User: The target is a winged helix-turn-helix transcriptional regulator from an unclassified Mesorhizobium, possibly just one domain: MLPCRICGRSTVVALAEEDRSEKLPSYAASAAGLLAAMGNEKRLLSLFIMAKGEIRVRDLAFRVGLSQPALSQHLVMLRKFDLVAKRRERNTTFYSCTDRALKLIQLLERWVENDMLSDLNP

The starting nanobody is: EVQLVESGGGLVQAGGSLGLSCSASGLDINLSIMGWYRQAPGKQREFVARITMFDRITYADTVKGRFTISRDNAKNTVYLQMNSLKPEDTAVYYCSSLDYRLREYWGQGTLVTVSS

Where do they meet?

Advisor: On a helical surface of the target, including Glu41 to Lys52, Arg63, and Ile105 to Leu120. Every structure and binding verdict here comes from prediction, not measurement. Numbering is sequential along each chain, without an antibody scheme. Mutated residues are the nanobody's, and the partners they touch are the target's. Each design is built on and compared with the best so far, the reference.

User: What does Ile33→Leu/Phe54→Asp/Arg101→Gln do? Ile33 touches Glu109, Val112 and Met116; Phe54 touches Ala51, Ile105, Gln106 and Glu109; Arg101 pairs with Glu41.

Advisor: Predicted binding is greatly reduced, with no reliable pose. Aspartate may be repelled by Glu109, though any of the mutations could contribute.

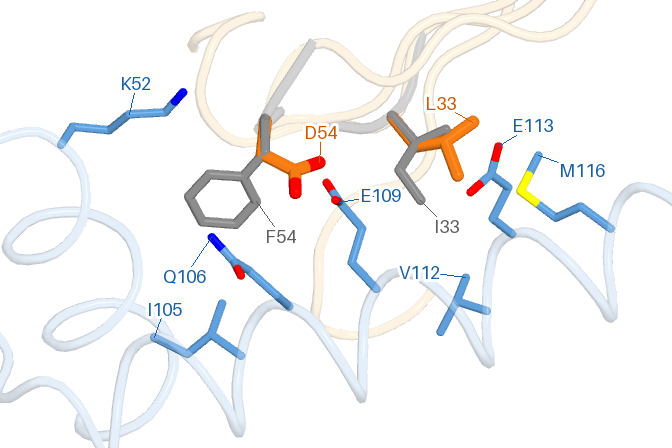
Phe54→Asp and Ile33→Leu overlaid on the reference pose near Ile105, Glu109 and Val112, with old side chains gray, new ones orange and target residues blue. The close-ups each come from a single predicted structure, whose polar contacts are dashed; the description keeps to bonds found in a majority of the models.

User: And Leu31→Ile/Arg50→Tyr/Leu102→Val? Leu31 rests on Phe48 and Ile49, Arg50 on Glu113 and Leu117, and Leu102 on Val112.

Advisor: Predicted binding is essentially unchanged, so the reference stays. Ile31 and Tyr50 keep the old partners, and Tyr50 hydrogen-bonds to Glu113. Val102 loses its contact, which may matter little.

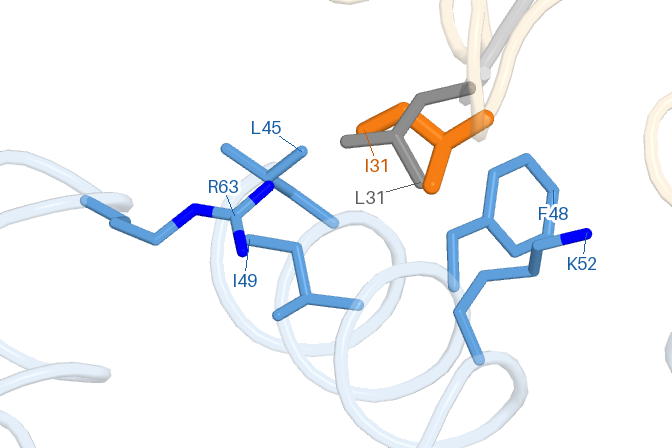
Leu31→Ile beside target Phe48 and Ile49.

User: What about Asn30→Leu/Arg50→Ser/Leu98→Ile? Asn30 hydrogen-bonds to Lys52, Arg50 lies against Glu113 and Leu117, and Leu98 against Val112 and Met116.

Advisor: This is expected to be a weaker binder, and its placement is uncertain. Leucine's side chain cannot hydrogen-bond and serine has little reach, so either might be responsible.

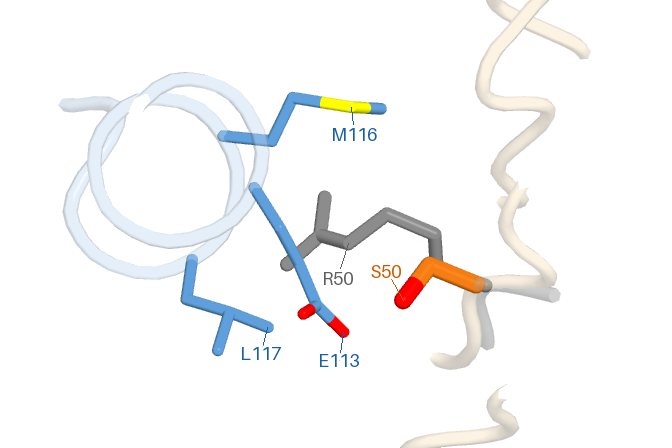
Arg50→Ser near target Glu113, Met116 and Leu117.

User: Tyr100 hydrogen-bonds to Glu41 and contacts Leu45 and Phe48. How does Tyr100→Ile fare?

Advisor: Predicted binding stays about level, and the mutation is not kept. Isoleucine leaves Glu41 but retains Leu45 and Phe48, suggesting that nonpolar contact matters more here than the hydrogen bond.

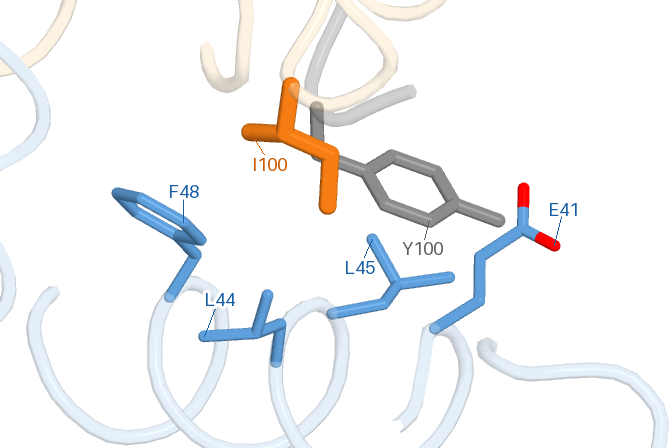
Tyr100→Ile with target Glu41, Leu45 and Phe48.

User: What does Asn30→Trp do to that contact with Lys52?

Advisor: It reduces predicted binding and leaves no dependable pose. A large ring probably substitutes poorly for a small polar group beside the lysine.

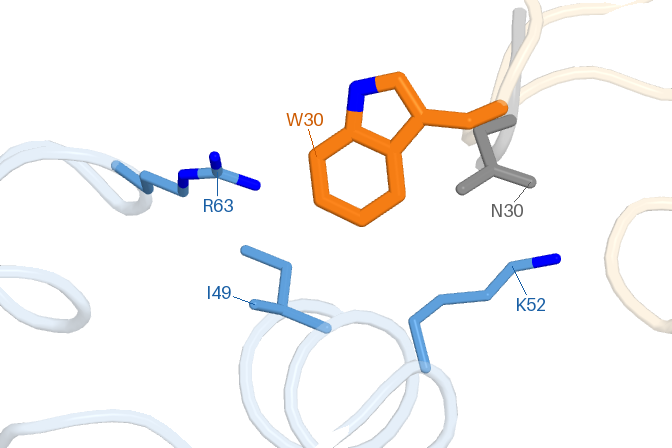
Asn30→Trp near target Ile49, Lys52 and Arg63.

User: Glu104 has no lasting target contact. What happens with Glu104→Phe?

Advisor: Predicted binding is improved, making this the reference. The ring settles against Met116 and Leu120, probably covering nonpolar surface that glutamate could not use. That apparently outweighs lost contacts from the nanobody's Tyr100 and Arg101 to target Glu41.

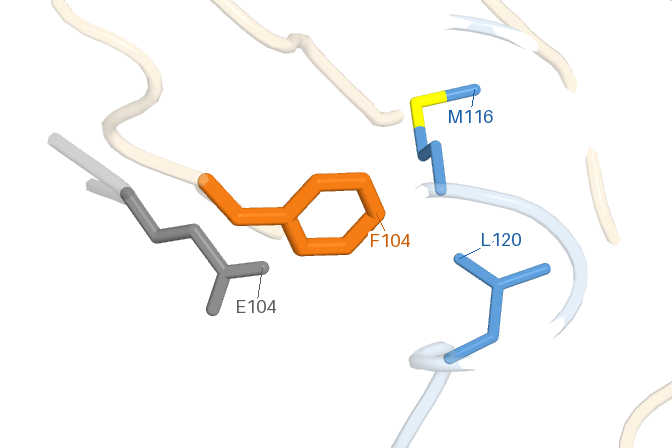
Glu104→Phe beside target Met116 and Leu120.

User: And Arg56→Asn? Arg56 forms a salt bridge with Glu113 but also lies against the like-charged Arg110.

Advisor: The design is expected to be a weaker binder. Asn56 only grazes Glu109. Losing the salt bridge seems to cost more than relieving any repulsion gains, even though nanobody Arg101 pairs with Glu41 again.

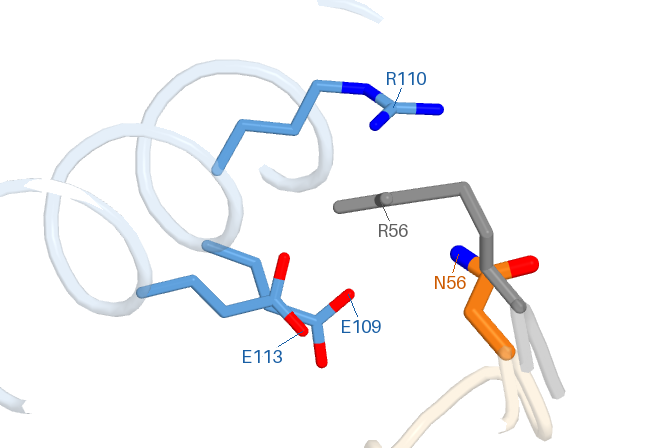
Arg56→Asn among target Glu109, Arg110 and Glu113.

User: How about Arg50→Leu/Met53→Arg/Phe54→Gln? Arg50 pairs with Glu113, Met53 touches Phe48 and makes backbone hydrogen bonds with Lys52 and Glu109, and Phe54 lies by Ile105.

Advisor: Predicted binding falls sharply, and no convincing pose emerges. Removing a salt bridge while making two nonpolar side chains polar could explain it, but the effects cannot be separated.

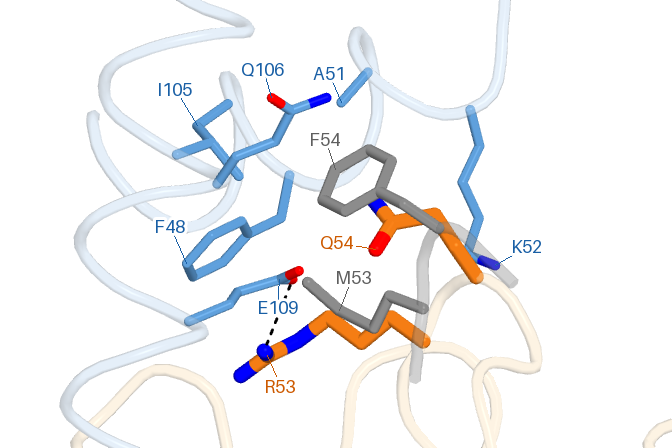
Met53→Arg and Phe54→Gln near target Phe48, Lys52, Ile105 and Glu109.

User: And Asn30→Thr/Phe54→Gly/Arg101→Ile? Asn30 bonds to Lys52, Phe54 covers Ala51 and Ile105, and Arg101 just brushes Glu41.

Advisor: A much weaker binder is expected, with its position unresolved. Glycine leaves nothing to cover Ile105, a plausible though unisolated cause.

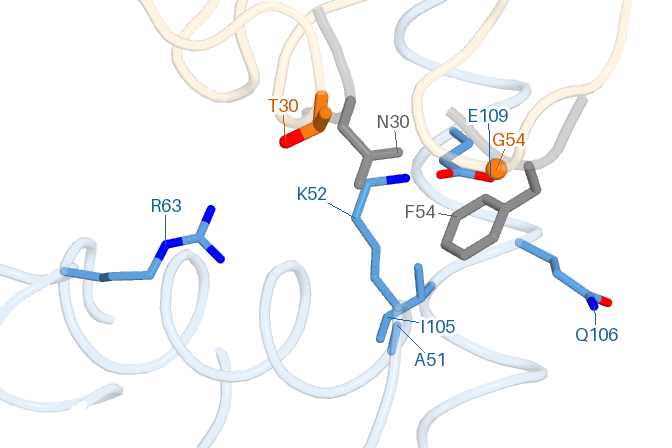
Phe54→Gly and Asn30→Thr near target Lys52, Arg63 and Ile105.

User: What of Ile33→Asp/Tyr100→Thr/Leu102→Phe? Ile33 now touches Glu109 and Glu113, Tyr100 touches Leu45 and Phe48, and Leu102 touches Val112.

Advisor: Predicted binding is strongly reduced, without a trustworthy pose. Asp33 would face two glutamates, and Thr100 offers less nonpolar surface. Both may count.

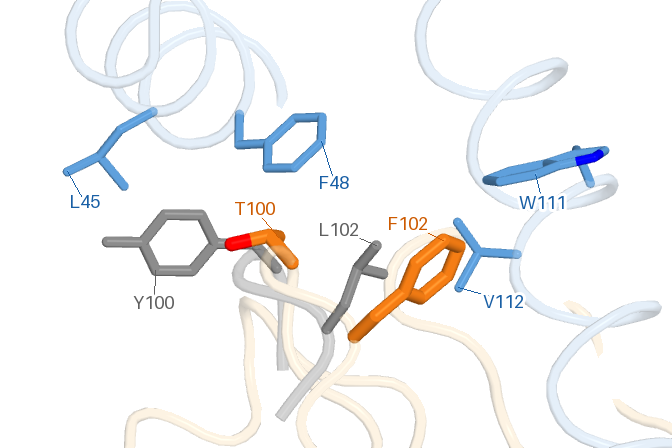
Tyr100→Thr and Leu102→Phe overlaid on the reference pose near target Leu45, Phe48 and Val112.

User: What does Asp28→Ile/Leu102→Ser/Phe104→Glu give? Asp28 pairs with Arg63, Leu102 meets Val112, and Phe104 covers Met116 and Leu120.

Advisor: It is expected to be a far weaker binder, and cannot be placed reliably. It undoes the helpful phenylalanine and removes a salt bridge, losses that probably add up.

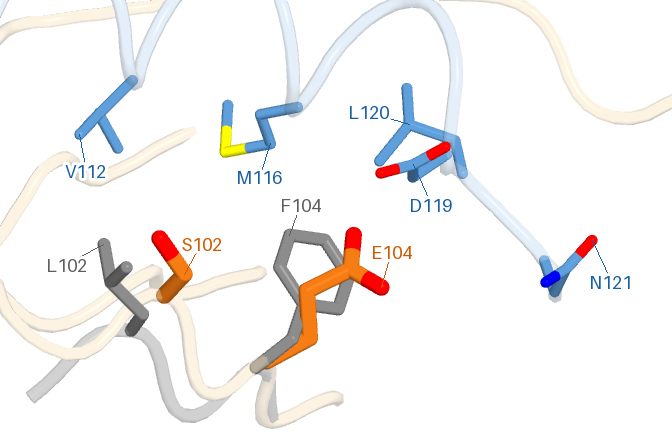
Phe104→Glu and Leu102→Ser overlaid on the reference pose near target Val112, Met116 and Leu120.

User: And Asn30→Asp/Leu98→Tyr/Tyr100→Phe? Asn30 bonds to Lys52, Leu98 contacts Val112 and Met116, and Tyr100 contacts Leu45 and Phe48.

Advisor: This is expected to be a stronger binder and becomes the reference. Asp30 stays by Lys52 and adds a salt bridge to Arg63. Tyr98 keeps leucine's partners and hydrogen-bonds to Asp115 and Asp119. Phe100 nestles among Phe48, Leu108, Trp111 and Val112. Each seems suited to its surroundings, so none can take sole credit.

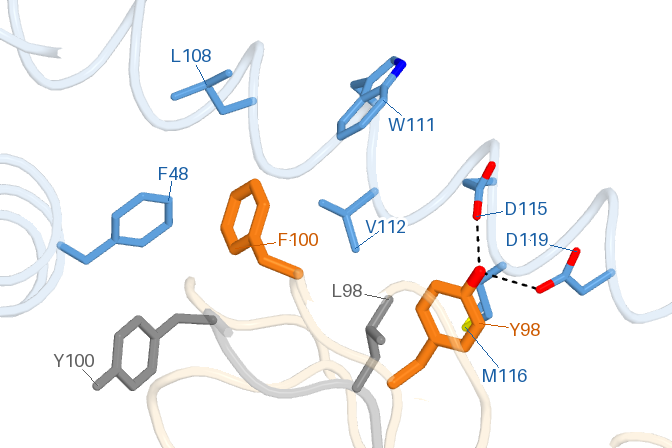
Leu98→Tyr and Tyr100→Phe with target Phe48, Trp111, Asp115 and Asp119.

User: Asp55 makes no consistent contact with the target. What about Asp55→Ser?

Advisor: Predicted binding hardly moves, and Asp55 stays. Serine finds no partner either, which probably explains the tolerance, although nanobody Asp30 gains a salt bridge to Lys52.

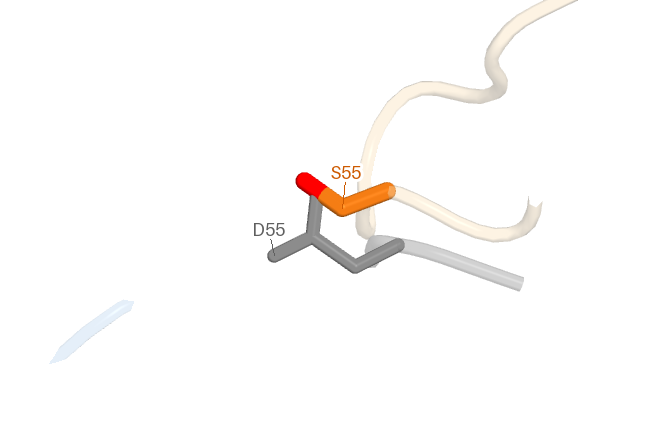
Asp55→Ser, with no target residue close enough to draw.

User: How does Met53→Glu/Arg56→Tyr/Phe100→Met do? Met53 touches Phe48, Glu109 and Val112, Arg56 pairs with Glu109 and Glu113, and Phe100 sits among Phe48, Leu108, Trp111 and Val112.

Advisor: Predicted binding drops steeply, with no settled pose. Adding a negative charge and removing a positive one beside Glu109 is a likely cause, though losing the ring may also matter.

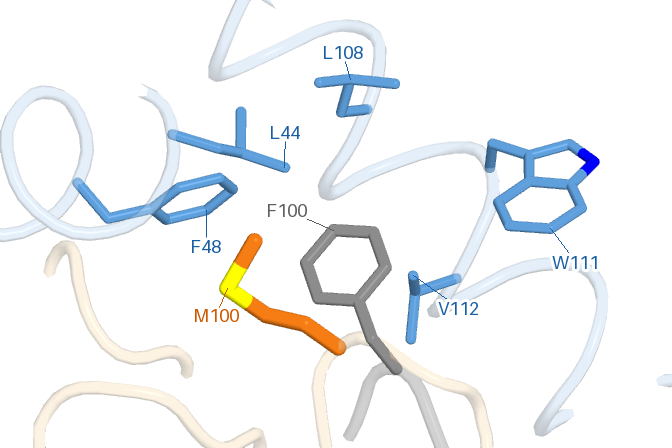
Phe100→Met overlaid on the reference pose near target Phe48, Leu108 and Trp111.

User: And Asp30→Tyr/Ile33→Val/Phe104→Leu? Asp30 meets Lys52 and Arg63; Ile33 meets Val112, Glu113 and Met116; Phe104 meets Met116, Asp119 and Leu120.

Advisor: Here predicted binding is reduced. Tyr30 spreads over Leu45, Phe48, Ile49 and Lys52 but gives up the Arg63 salt bridge. Val33 loses Val112, and Leu104 loses Asp119. The added packing apparently fails to cover those losses.

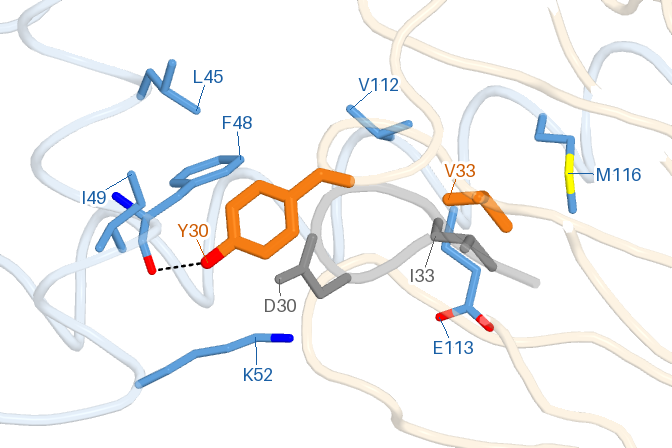
Asp30→Tyr and Ile33→Val with target Phe48, Lys52, Val112 and Met116.

User: What about Ile29→Val/Phe54→Leu/Leu102→Gly? Ile29 has no stable partner. Phe54 touches Phe48, Ala51, Lys52, Ile105, Gln106 and Glu109, and Leu102 touches Trp111 and Asp115.

Advisor: Predicted binding is greatly improved, and all three mutations are kept. Val29 still has no partner, Leu54 keeps Phe48, Ile105, Gln106 and Glu109, and Gly102 only skims Asp119. These contacts do not explain the gain. Smaller side chains may let the loops settle better, but that is conjecture.

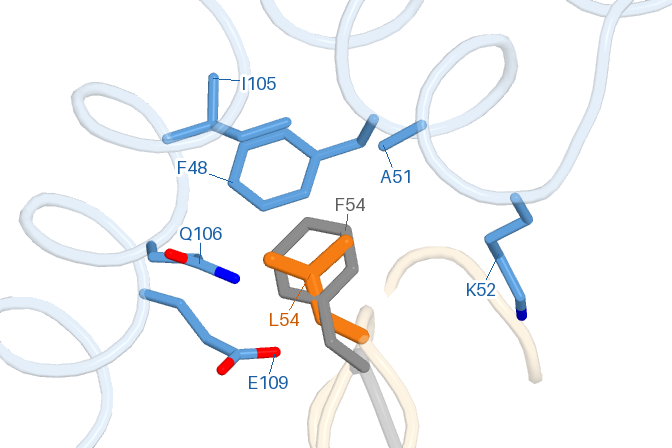
Phe54→Leu among target Phe48, Ile105, Gln106 and Glu109.

User: Which design is best overall?

Advisor: That one, which has a confidently modelled interface and is expected to be a much stronger binder than the start. It carries Ile29→Val/Asn30→Asp/Phe54→Leu/Leu98→Tyr/Tyr100→Phe/Leu102→Gly/Glu104→Phe: EVQLVESGGGLVQAGGSLGLSCSASGLDVDLSIMGWYRQAPGKQREFVARITMLDRITYADTVKGRFTISRDNAKNTVYLQMNSLKPEDTAVYYCSSYDFRGRFYWGQGTLVTVSS

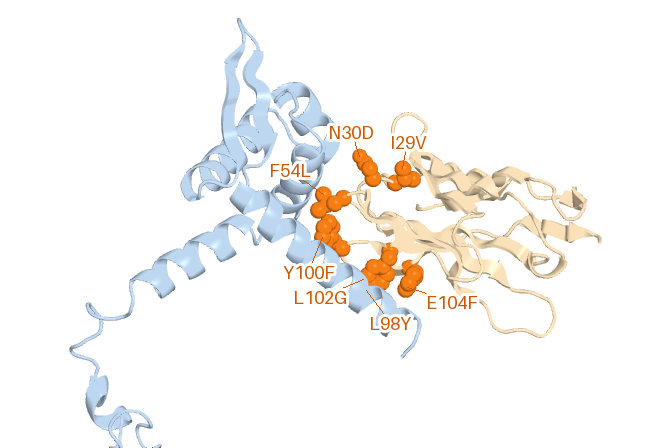
The final complex, with the target pale blue, the nanobody pale orange and side chains that differ from the start as orange spheres.

User: What does this target want from a binder?

Advisor: The predictions favor nonpolar packing bordered by matched charges. On the nanobody, that means Phe104 over target Met116 and Leu120, hydrophobic residues at 31 and 100 near target Leu45, and Ile33 against target Val112. Met53 and Leu54 cover target Phe48, with Leu54 also reaching Ile105.

Nanobody Arg56, and Arg50 or a tyrosine there, suit the acidic patch of target Glu109 and Glu113. Aspartates at nanobody 28 and 30 complement target Arg63, while Tyr98 combines packing with a hydrogen bond to target Asp119. Nanobody position 102 needs no large side chain.

The predictions disfavor tryptophan at nanobody position 30 and replacing Arg56 with asparagine. Acids at 33, 53 or 54, and glutamine or glycine at 54, also look best avoided, though that evidence comes only from combined mutations.